Designing an antibody against an AraC family regulator

How does an antibody grip a surface made largely of polar side chains, small residues and exposed backbone? Polar groups that give up water need new partners, and the nonpolar patches between them need a close fit. That is the problem posed by this site, a mix of helices and loops on an AraC family transcriptional regulator from Paracoccus siganidrum.

Target sequence: MSAQFKQCFGVSIFGYLRRRRLEAARELLRREDDSVARIGYRVGFDSPAAFSTAYKRQFGHSPSQETRLAPLRR

Starting antibody Fv: VH: EVQLVQSGAEVKKPGESLRISCKGSGYTDDTGYVEWVRQMPGKGLEWMGDINLLTSETNYSPSFQGHVTISADKSISTAYLQWSSLKASDTAMYYCAREDDDIDLVLAYWGQGTLVTVSS VL: DIVMTQTPLSLPVTPGEPASISCKSSQSLFNKKVNKQELTWYLQKPGQSPQLLIYWGSNRYSGVPDRFSGSGSGTDFTLKISRVEAEDVGVYYCQNDLYLPLTFGQGTKLEIK

Computed backbone of the complex, before any changes:
Amino acid sequence: MSAQFKQCFGVSIFGYLRRRRLEAARELLRREDDSVARIGYRVGFDSPAAFSTAYKRQFGHSPSQETRLAPLRR
Amino acid sequence: EVQLVQSGAEVKKPGESLRISCKGSGYTDDTGYVEWVRQMPGKGLEWMGDINLLTSETNYSPSFQGHVTISADKSISTAYLQWSSLKASDTAMYYCAREDDDIDLVLAYWGQGTLVTVSS
Amino acid sequence: DIVMTQTPLSLPVTPGEPASISCKSSQSLFNKKVNKQELTWYLQKPGQSPQLLIYWGSNRYSGVPDRFSGSGSGTDFTLKISRVEAEDVGVYYCQNDLYLPLTFGQGTKLEIK
């Protein structure tokens, strides 16, 4: 199972599930007003630090980077 | 001990190309953004843009979009700032900077600066 | 773009006296998603790169003397030096860390008179 999965998807089954959780977190960070910490817990991380570390490894930046805004013109 | 070491000072003529570098060391991994900041002689600091070392995604300040190119070579932990055709108004000090891993969005580490002089 | 307005732009100070620098942003720098004031203070000493002093409005960075303090919220922020020393000479900048593009104040030049 794990080796066949890795051959088909290029990652272990646990690595695939974590990748999916982090992708879901990115969508939530972009679309919702919920806090970074709460989104991390919602997608299954035990702490904001664990979430931040895993997010950085996958996307190259902390989840806080997703919270930056374009300035209002008025 | 995180360090950012920039390439040396440059004296160029208008119309010439230039690439300057920012090499990082002391990091545990190749993640995060390298930010570029300009300081014109006697003036304040201006954010130019940045690059994600893992993904090579870039962001540019509208004032610099199309005027410079930001790139990176993560195999040597180095970011680059490049002009295809320098102008006299590009004469400035250029800094690279990075955030602390534990203090999000805040530029804790700065390179020593690269002085670029563009004159006829 | 967020405009960061510092006052004063020039600040001559007698050694041992307090100093105060104001920074006002054109929009609130409170980031509700992380519950932080996204305002940073830097010092650029003569001939040196900028160095981080205060982050998230009021937090001193490691190694910064406790005579430096930051306060404020929203659009109004203040950097204070309780007793100015000769080594504090340089240009102080505030920075917006919330809105892109990132923007700095014009700088406040602190000098010993």

Every structure here is computed, as is every verdict on binding; nothing is measured. Numbering is sequential along each chain, and antibody residues are marked VH or VL. Each round alters the best design so far, the incumbent, and only winning substitutions carry forward.

What do VL K33G and VL Y99D do to binding? They are predicted to weaken it greatly. VL Lys33 hydrogen-bonds to the backbone of target Leu29, Glu32 and Val36 and lies against Asp33 and Thr67, while VL Tyr99 covers target Leu69. The variant has no reliable pose, and either loss could be responsible.

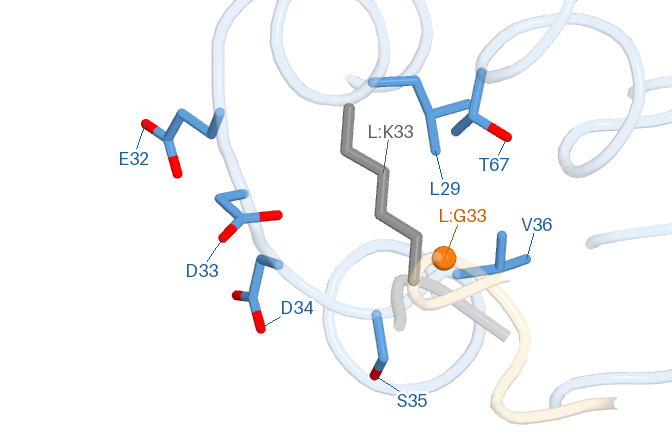
VL K33G, with the old side chain gray, the new residue orange and target residues, including Leu29, Glu32 and Asp33, blue. The close-ups each come from a single predicted structure, whose polar contacts are dashed; some don't hold up in repeat predictions, and the text doesn't count them.

Would a variant with VH T31N, VH L105Y and VL K33Y outcompete the incumbent? No, it is predicted to lose. Besides VL Lys33, it replaces VH Thr31, which rests on target Gly60, and VH Leu105, which nestles among target Ser64, Gln65 and Arg68. No dependable pose emerges to separate the effects.

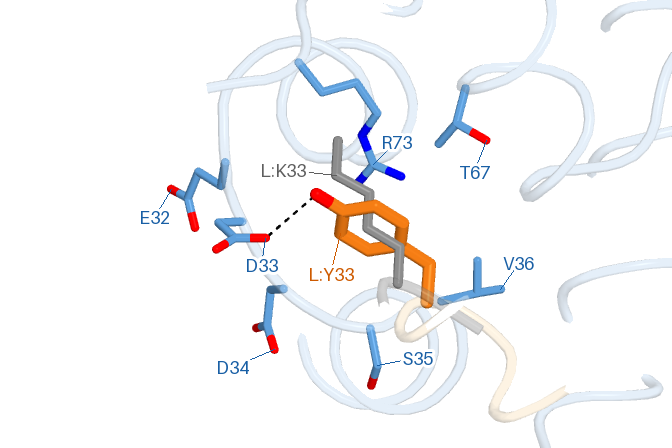
VL K33Y near target Glu32, Asp33 and Thr67.

Does VL V34T gain or lose affinity? It gains predicted affinity and becomes the incumbent. The valine sits against target Val36; the threonine only grazes Val36, Ser64 and Thr67. Those contacts hardly explain a gain, though a hydroxyl may suit this partly polar edge better than a methyl.

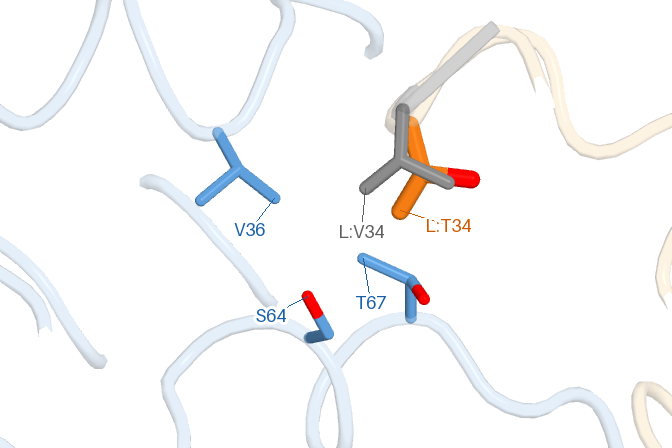
VL V34T beside target Val36, Ser64 and Thr67.

What does VL Y99P do to binding? Modelled binding weakens sharply. The tyrosine lies over target Leu69 and Ala70, and the proline variant cannot be placed with confidence. Proline removes the aromatic ring and restricts the backbone, which could upset neighboring hydrogen bonds to Leu69.

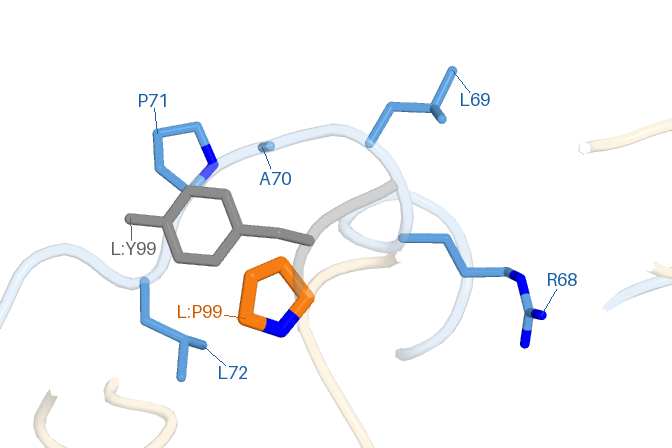
VL Y99P near target Leu69, Ala70 and Pro71.

Would VH L105H with VL T34I beat the incumbent? No, it is expected to lose badly. A polar ring replaces the leucine against target Arg68, and a larger, nonpolar side chain replaces the threonine. Without a trustworthy pose, neither can be singled out.

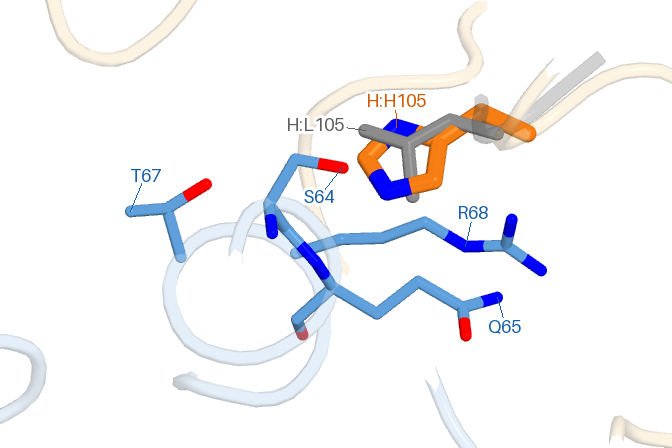
VH L105H beside target Ser64, Gln65 and Arg68.

Does VL K33H alone gain or lose affinity? It loses a great deal of predicted affinity, and no convincing pose remains. Lysine's long, positive side chain presumably reaches backbone carbonyls beside acidic target Glu32 and Asp33 in a way that shorter, mostly neutral histidine cannot.

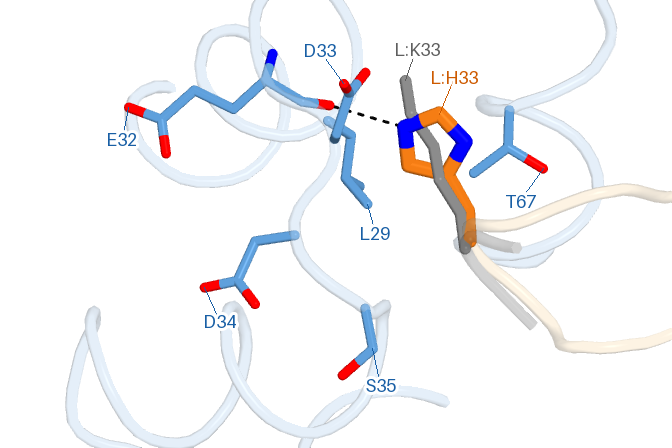
VL K33H near target Leu29, Glu32 and Asp33.

What do VL T34V, D97N and L98F do together? They weaken computed binding. VL Asn97 and Phe98 keep the backbone hydrogen bonds to target Arg68 and Leu69, the new ring adds contact with Arg68, and VL Val34 meets target Val36 and Ser64. The contacts show no obvious defect, but the round does undo the earlier gain from threonine.

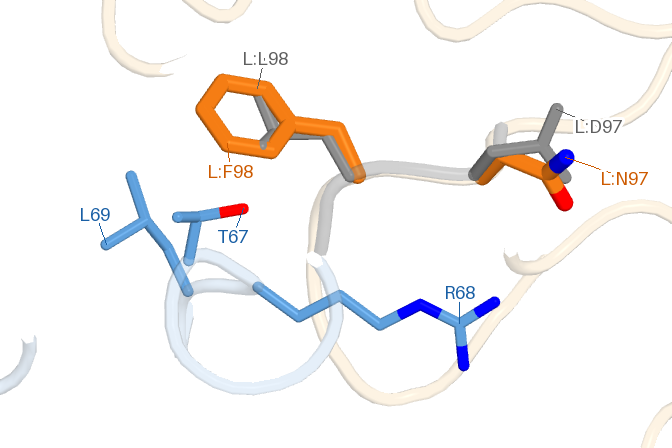
VL L98F and D97N near target Thr67, Arg68 and Leu69.

Would VH G32E, VL Y99V and VL L100K outcompete the incumbent? No, the prediction puts them far behind, with no credible pose. VH Gly32 and VL Leu100 pair backbone to backbone with target Gly60 and Leu69, respectively. A lysine beside target Arg68 may be repelled, but the added glutamate and the lost ring over Leu69 are also suspects.

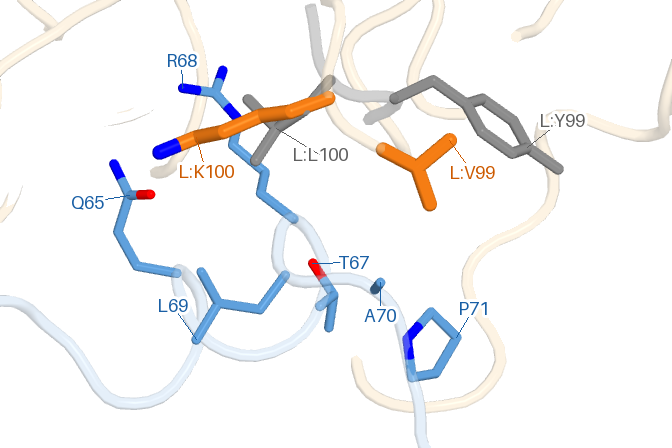
VL L100K and Y99V near target Arg68, Leu69 and Ala70.

Is affinity gained or lost with VL T34V and E38Q? It is predicted to fall. The valine returns to target Val36, and VL Gln38 brushes target Thr67, where the glutamate has no lasting contact. This fits a preference for threonine at VL 34, although the glutamine may contribute.

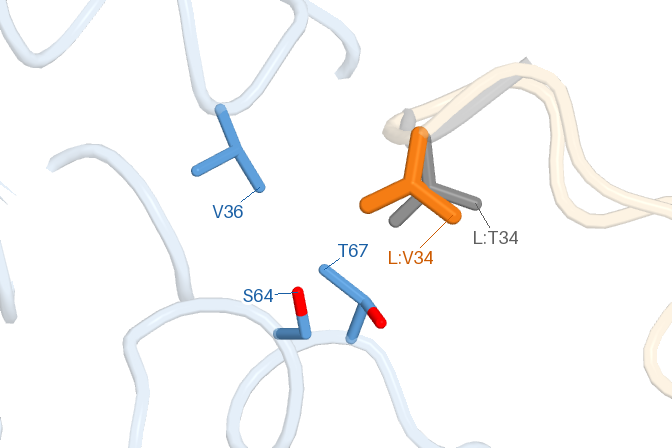
VL T34V beside target Val36, Ser64 and Thr67.

What do VH E99Q and VL Y99F do to binding? They strengthen it in the model, giving a new incumbent. VH Glu99 scarcely reaches target Gln65, whereas glutamine, able to donate as well as accept, hydrogen-bonds to it. VL Phe99 keeps a ring on target Leu69 but leaves Ala70. The new bond is a plausible cause, though the credit belongs to the pair.

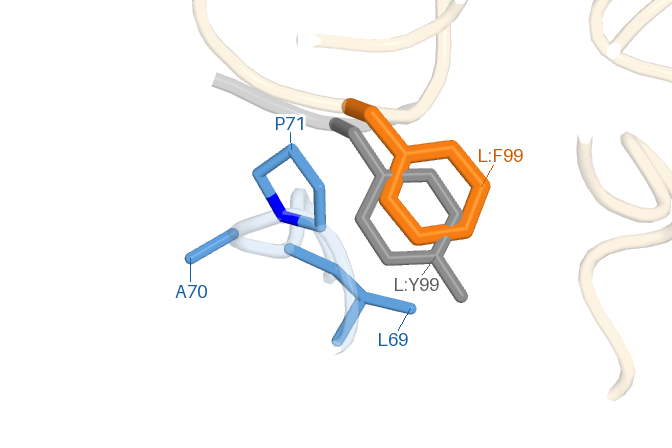
VL Y99F near target Leu69, Ala70 and Pro71.

Would VL L100A outcompete the incumbent? No, it is expected to lose. The leucine presses against target Arg68 and holds a backbone hydrogen bond to Leu69; alanine loses both and merely skims Ala70 and Pro71. The side chain seems to help seat the backbone.

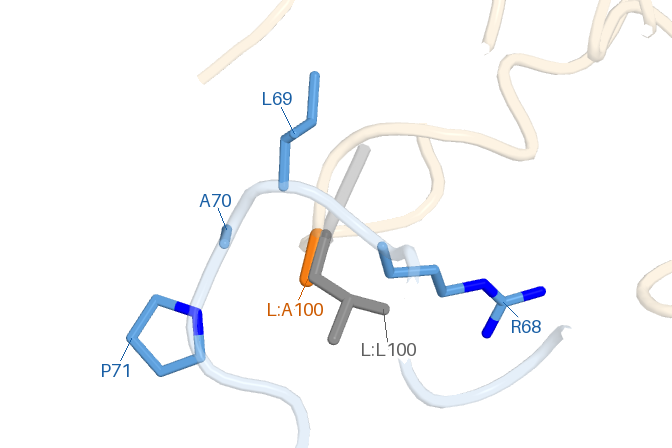
VL L100A near target Arg68, Leu69, Ala70 and Pro71.

Do VH D104G and VL L100R gain or lose affinity? Predicted affinity drops steeply. VH Asp104's hydrogen bonds to target Ser62 and Ser64 give way to a backbone bond to Gln65. VL Arg100 finds no stable contact, perhaps repelled by target Arg68, and VH Gln99 loses its bond to Gln65. A new salt bridge from VL Lys32 to target Asp33 does not rescue the design.

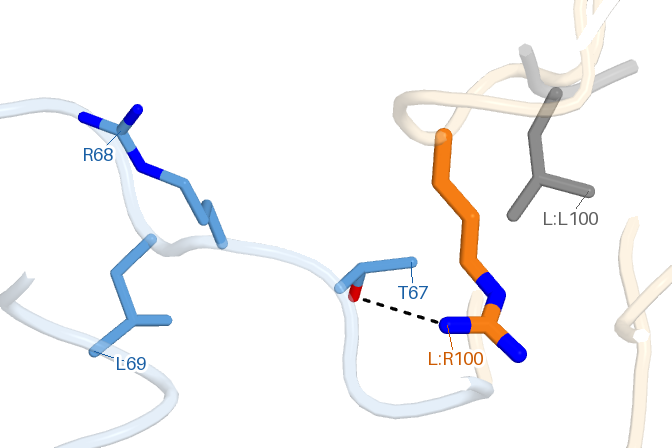
VL L100R near target Thr67, Arg68 and Leu69.

What do VH L105H, VL T34I and VL L98W do to binding? They weaken it greatly, by the prediction. The histidine hydrogen-bonds to the backbone of target Ser64 and Gln65, the isoleucine meets Val36 and Ser64, and the tryptophan bonds to Thr67's backbone. VH Glu35 also gains a salt bridge to target Arg68. Yet the backbone bonds from VH 105 to Arg68 and VL 98 to Leu69 disappear, and they may matter more.

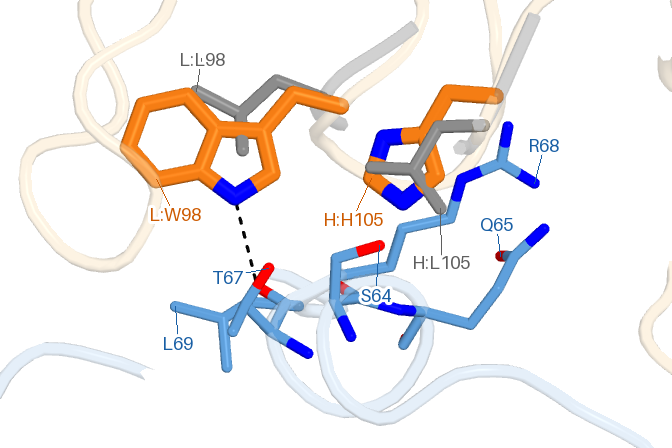
VH L105H and VL L98W near target Ser64, Gln65, Arg68 and Leu69.

Would VH G32R beat the incumbent? No, the model has it losing. Arginine keeps the backbone bond to target Gly60 and leans on that residue, but VH Thr31 loses its contact there as VH Asp30 meets target Lys56. A bulky side chain may shift this closely fitted loop.

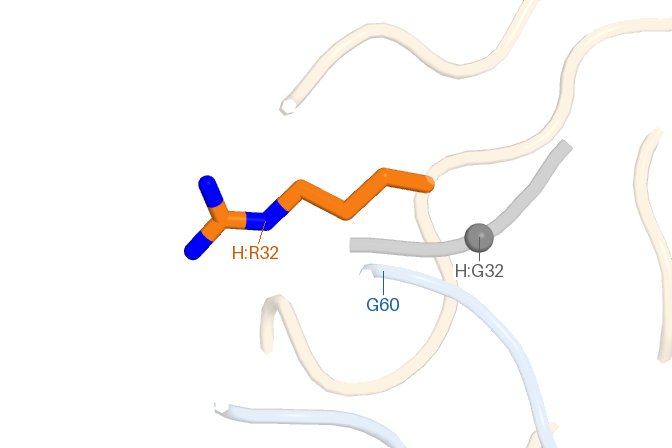
VH G32R beside target Gly60.

Do VH T31D, VH Y33N and VL F99Y gain or lose affinity? Neither; predicted affinity is about unchanged, so the incumbent stays. VH Asp31 has a looser hold on target Gly60, and VH Asn33 only brushes His61 and Gln65, where tyrosine sits snugly. VL Tyr99 spreads across target Leu69, Ala70 and Pro71, and VH Asn52 bonds to His61, so gains may offset losses.

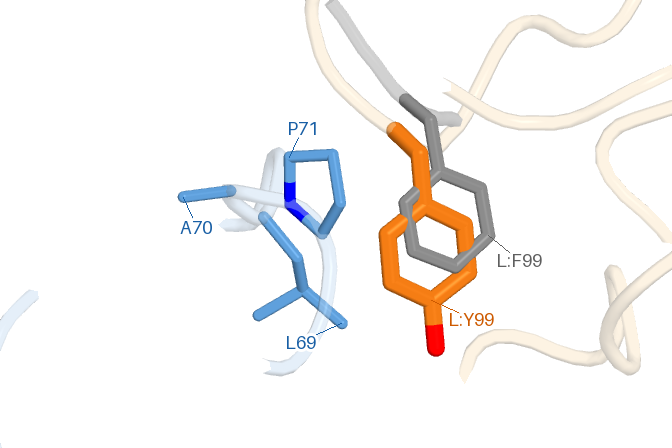
VL F99Y near target Leu69, Ala70 and Pro71.

What do VH L105Y, VL N31K and VL F99I do to binding? Computed binding becomes much weaker. The tyrosine hydrogen-bonds to target Gln65 and Arg68 but leaves Ser64. The lysine trades a bond to target Thr67 for one to Ser64's backbone, and the isoleucine abandons Leu69. VL Lys33 also loses its bond to target Leu29, suggesting a wider disturbance that the returning salt bridge from VH Glu35 to Arg68 cannot offset.

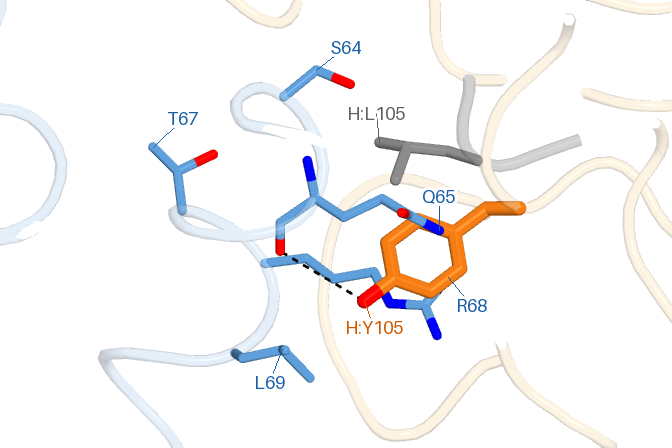
VH L105Y near target Ser64, Gln65 and Arg68.

Would VL K36I outcompete the incumbent? No, it is predicted to fall far short, without a reliable pose. The lysine makes no persistent target contact, so contacts cannot explain this. It may support the loop carrying VL Asn31 and Lys33.

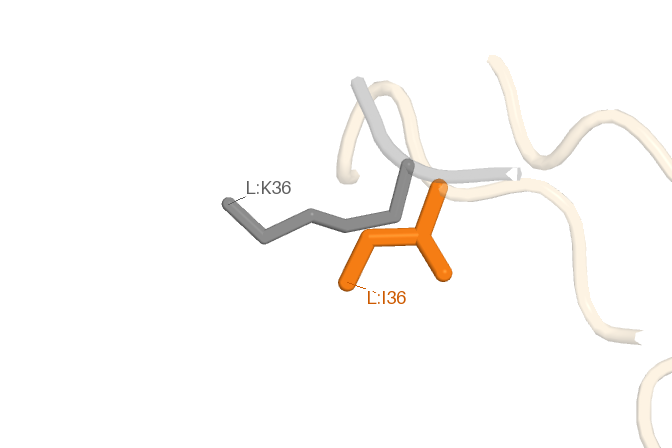
VL K36I, with no target residue close enough to draw.

Do VH T31I, Y33N and D102G gain or lose affinity? They gain predicted affinity and are kept. VH Ile31 moves from target Gly60 onto Lys56 and Arg57, whose hydrocarbon stems may suit it. VH Asn33 touches lightly, and VH 102 stays clear of the target before and after. VH Asp101 swaps a backbone bond to Lys56 for a salt bridge, VH Glu35 pairs with target Arg68, and VH Asn52 bonds to His61. No substitution can claim the gain alone.

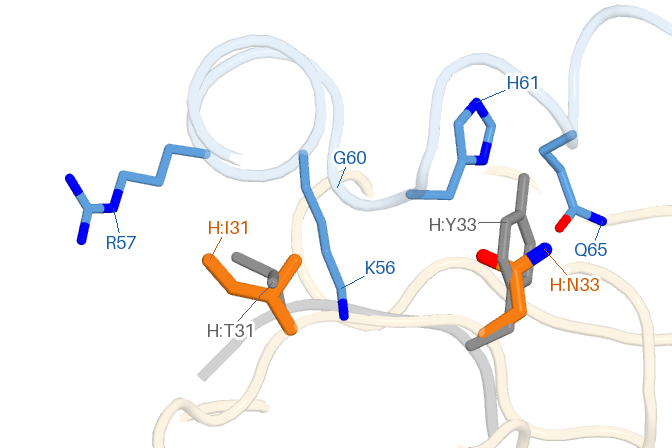
VH T31I and Y33N near target Lys56, Arg57, Gly60, His61 and Gln65.

This is the best design overall, carrying VH T31I, Y33N, E99Q and D102G with VL V34T and Y99F. It is predicted to bind far better than the start, with moderate confidence in its interface.

Final sequence: VH: EVQLVQSGAEVKKPGESLRISCKGSGYTDDIGNVEWVRQMPGKGLEWMGDINLLTSETNYSPSFQGHVTISADKSISTAYLQWSSLKASDTAMYYCARQDDGIDLVLAYWGQGTLVTVSS VL: DIVMTQTPLSLPVTPGEPASISCKSSQSLFNKKTNKQELTWYLQKPGQSPQLLIYWGSNRYSGVPDRFSGSGSGTDFTLKISRVEAEDVGVYYCQNDLFLPLTFGQGTKLEIK

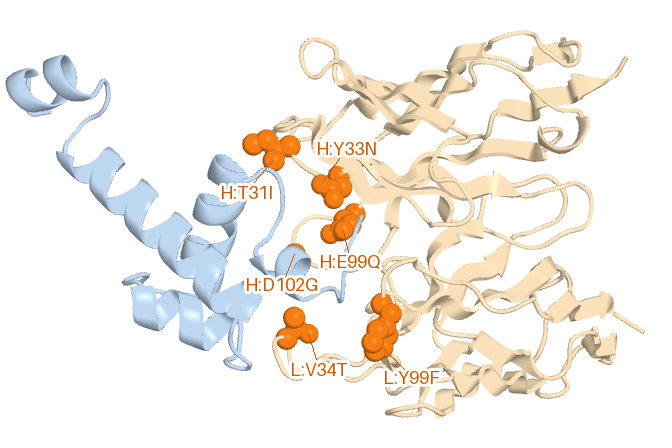
The final complex, with the target pale blue, the antibody pale orange and the changed side chains as orange spheres.

So what does this target want? Around its Arg68 and Leu69, the predictions favor leucine at VL 100, an aromatic ring at VL 99 and intact backbone hydrogen bonds; designs replacing the leucines at VH 105 or VL 98 all lose, though always with other changes. They favor lysine at VL 33 for the acidic target loop, lysine at VL 36, threonine at VL 34 and glycine at VH 32 against target Gly60. With less certainty, they favor polar partners for target Ser64, Gln65 and Thr67 (VH Asp104, VH Gln99 and VL Asn31), and VH Ile31 and Asp101 beside target Lys56.

The predictions argue against proline at VL 99, a small or positive side chain at VL 100, bulk at VH 32, and new contacts bought at the cost of the backbone bonds to target Arg68 and Leu69.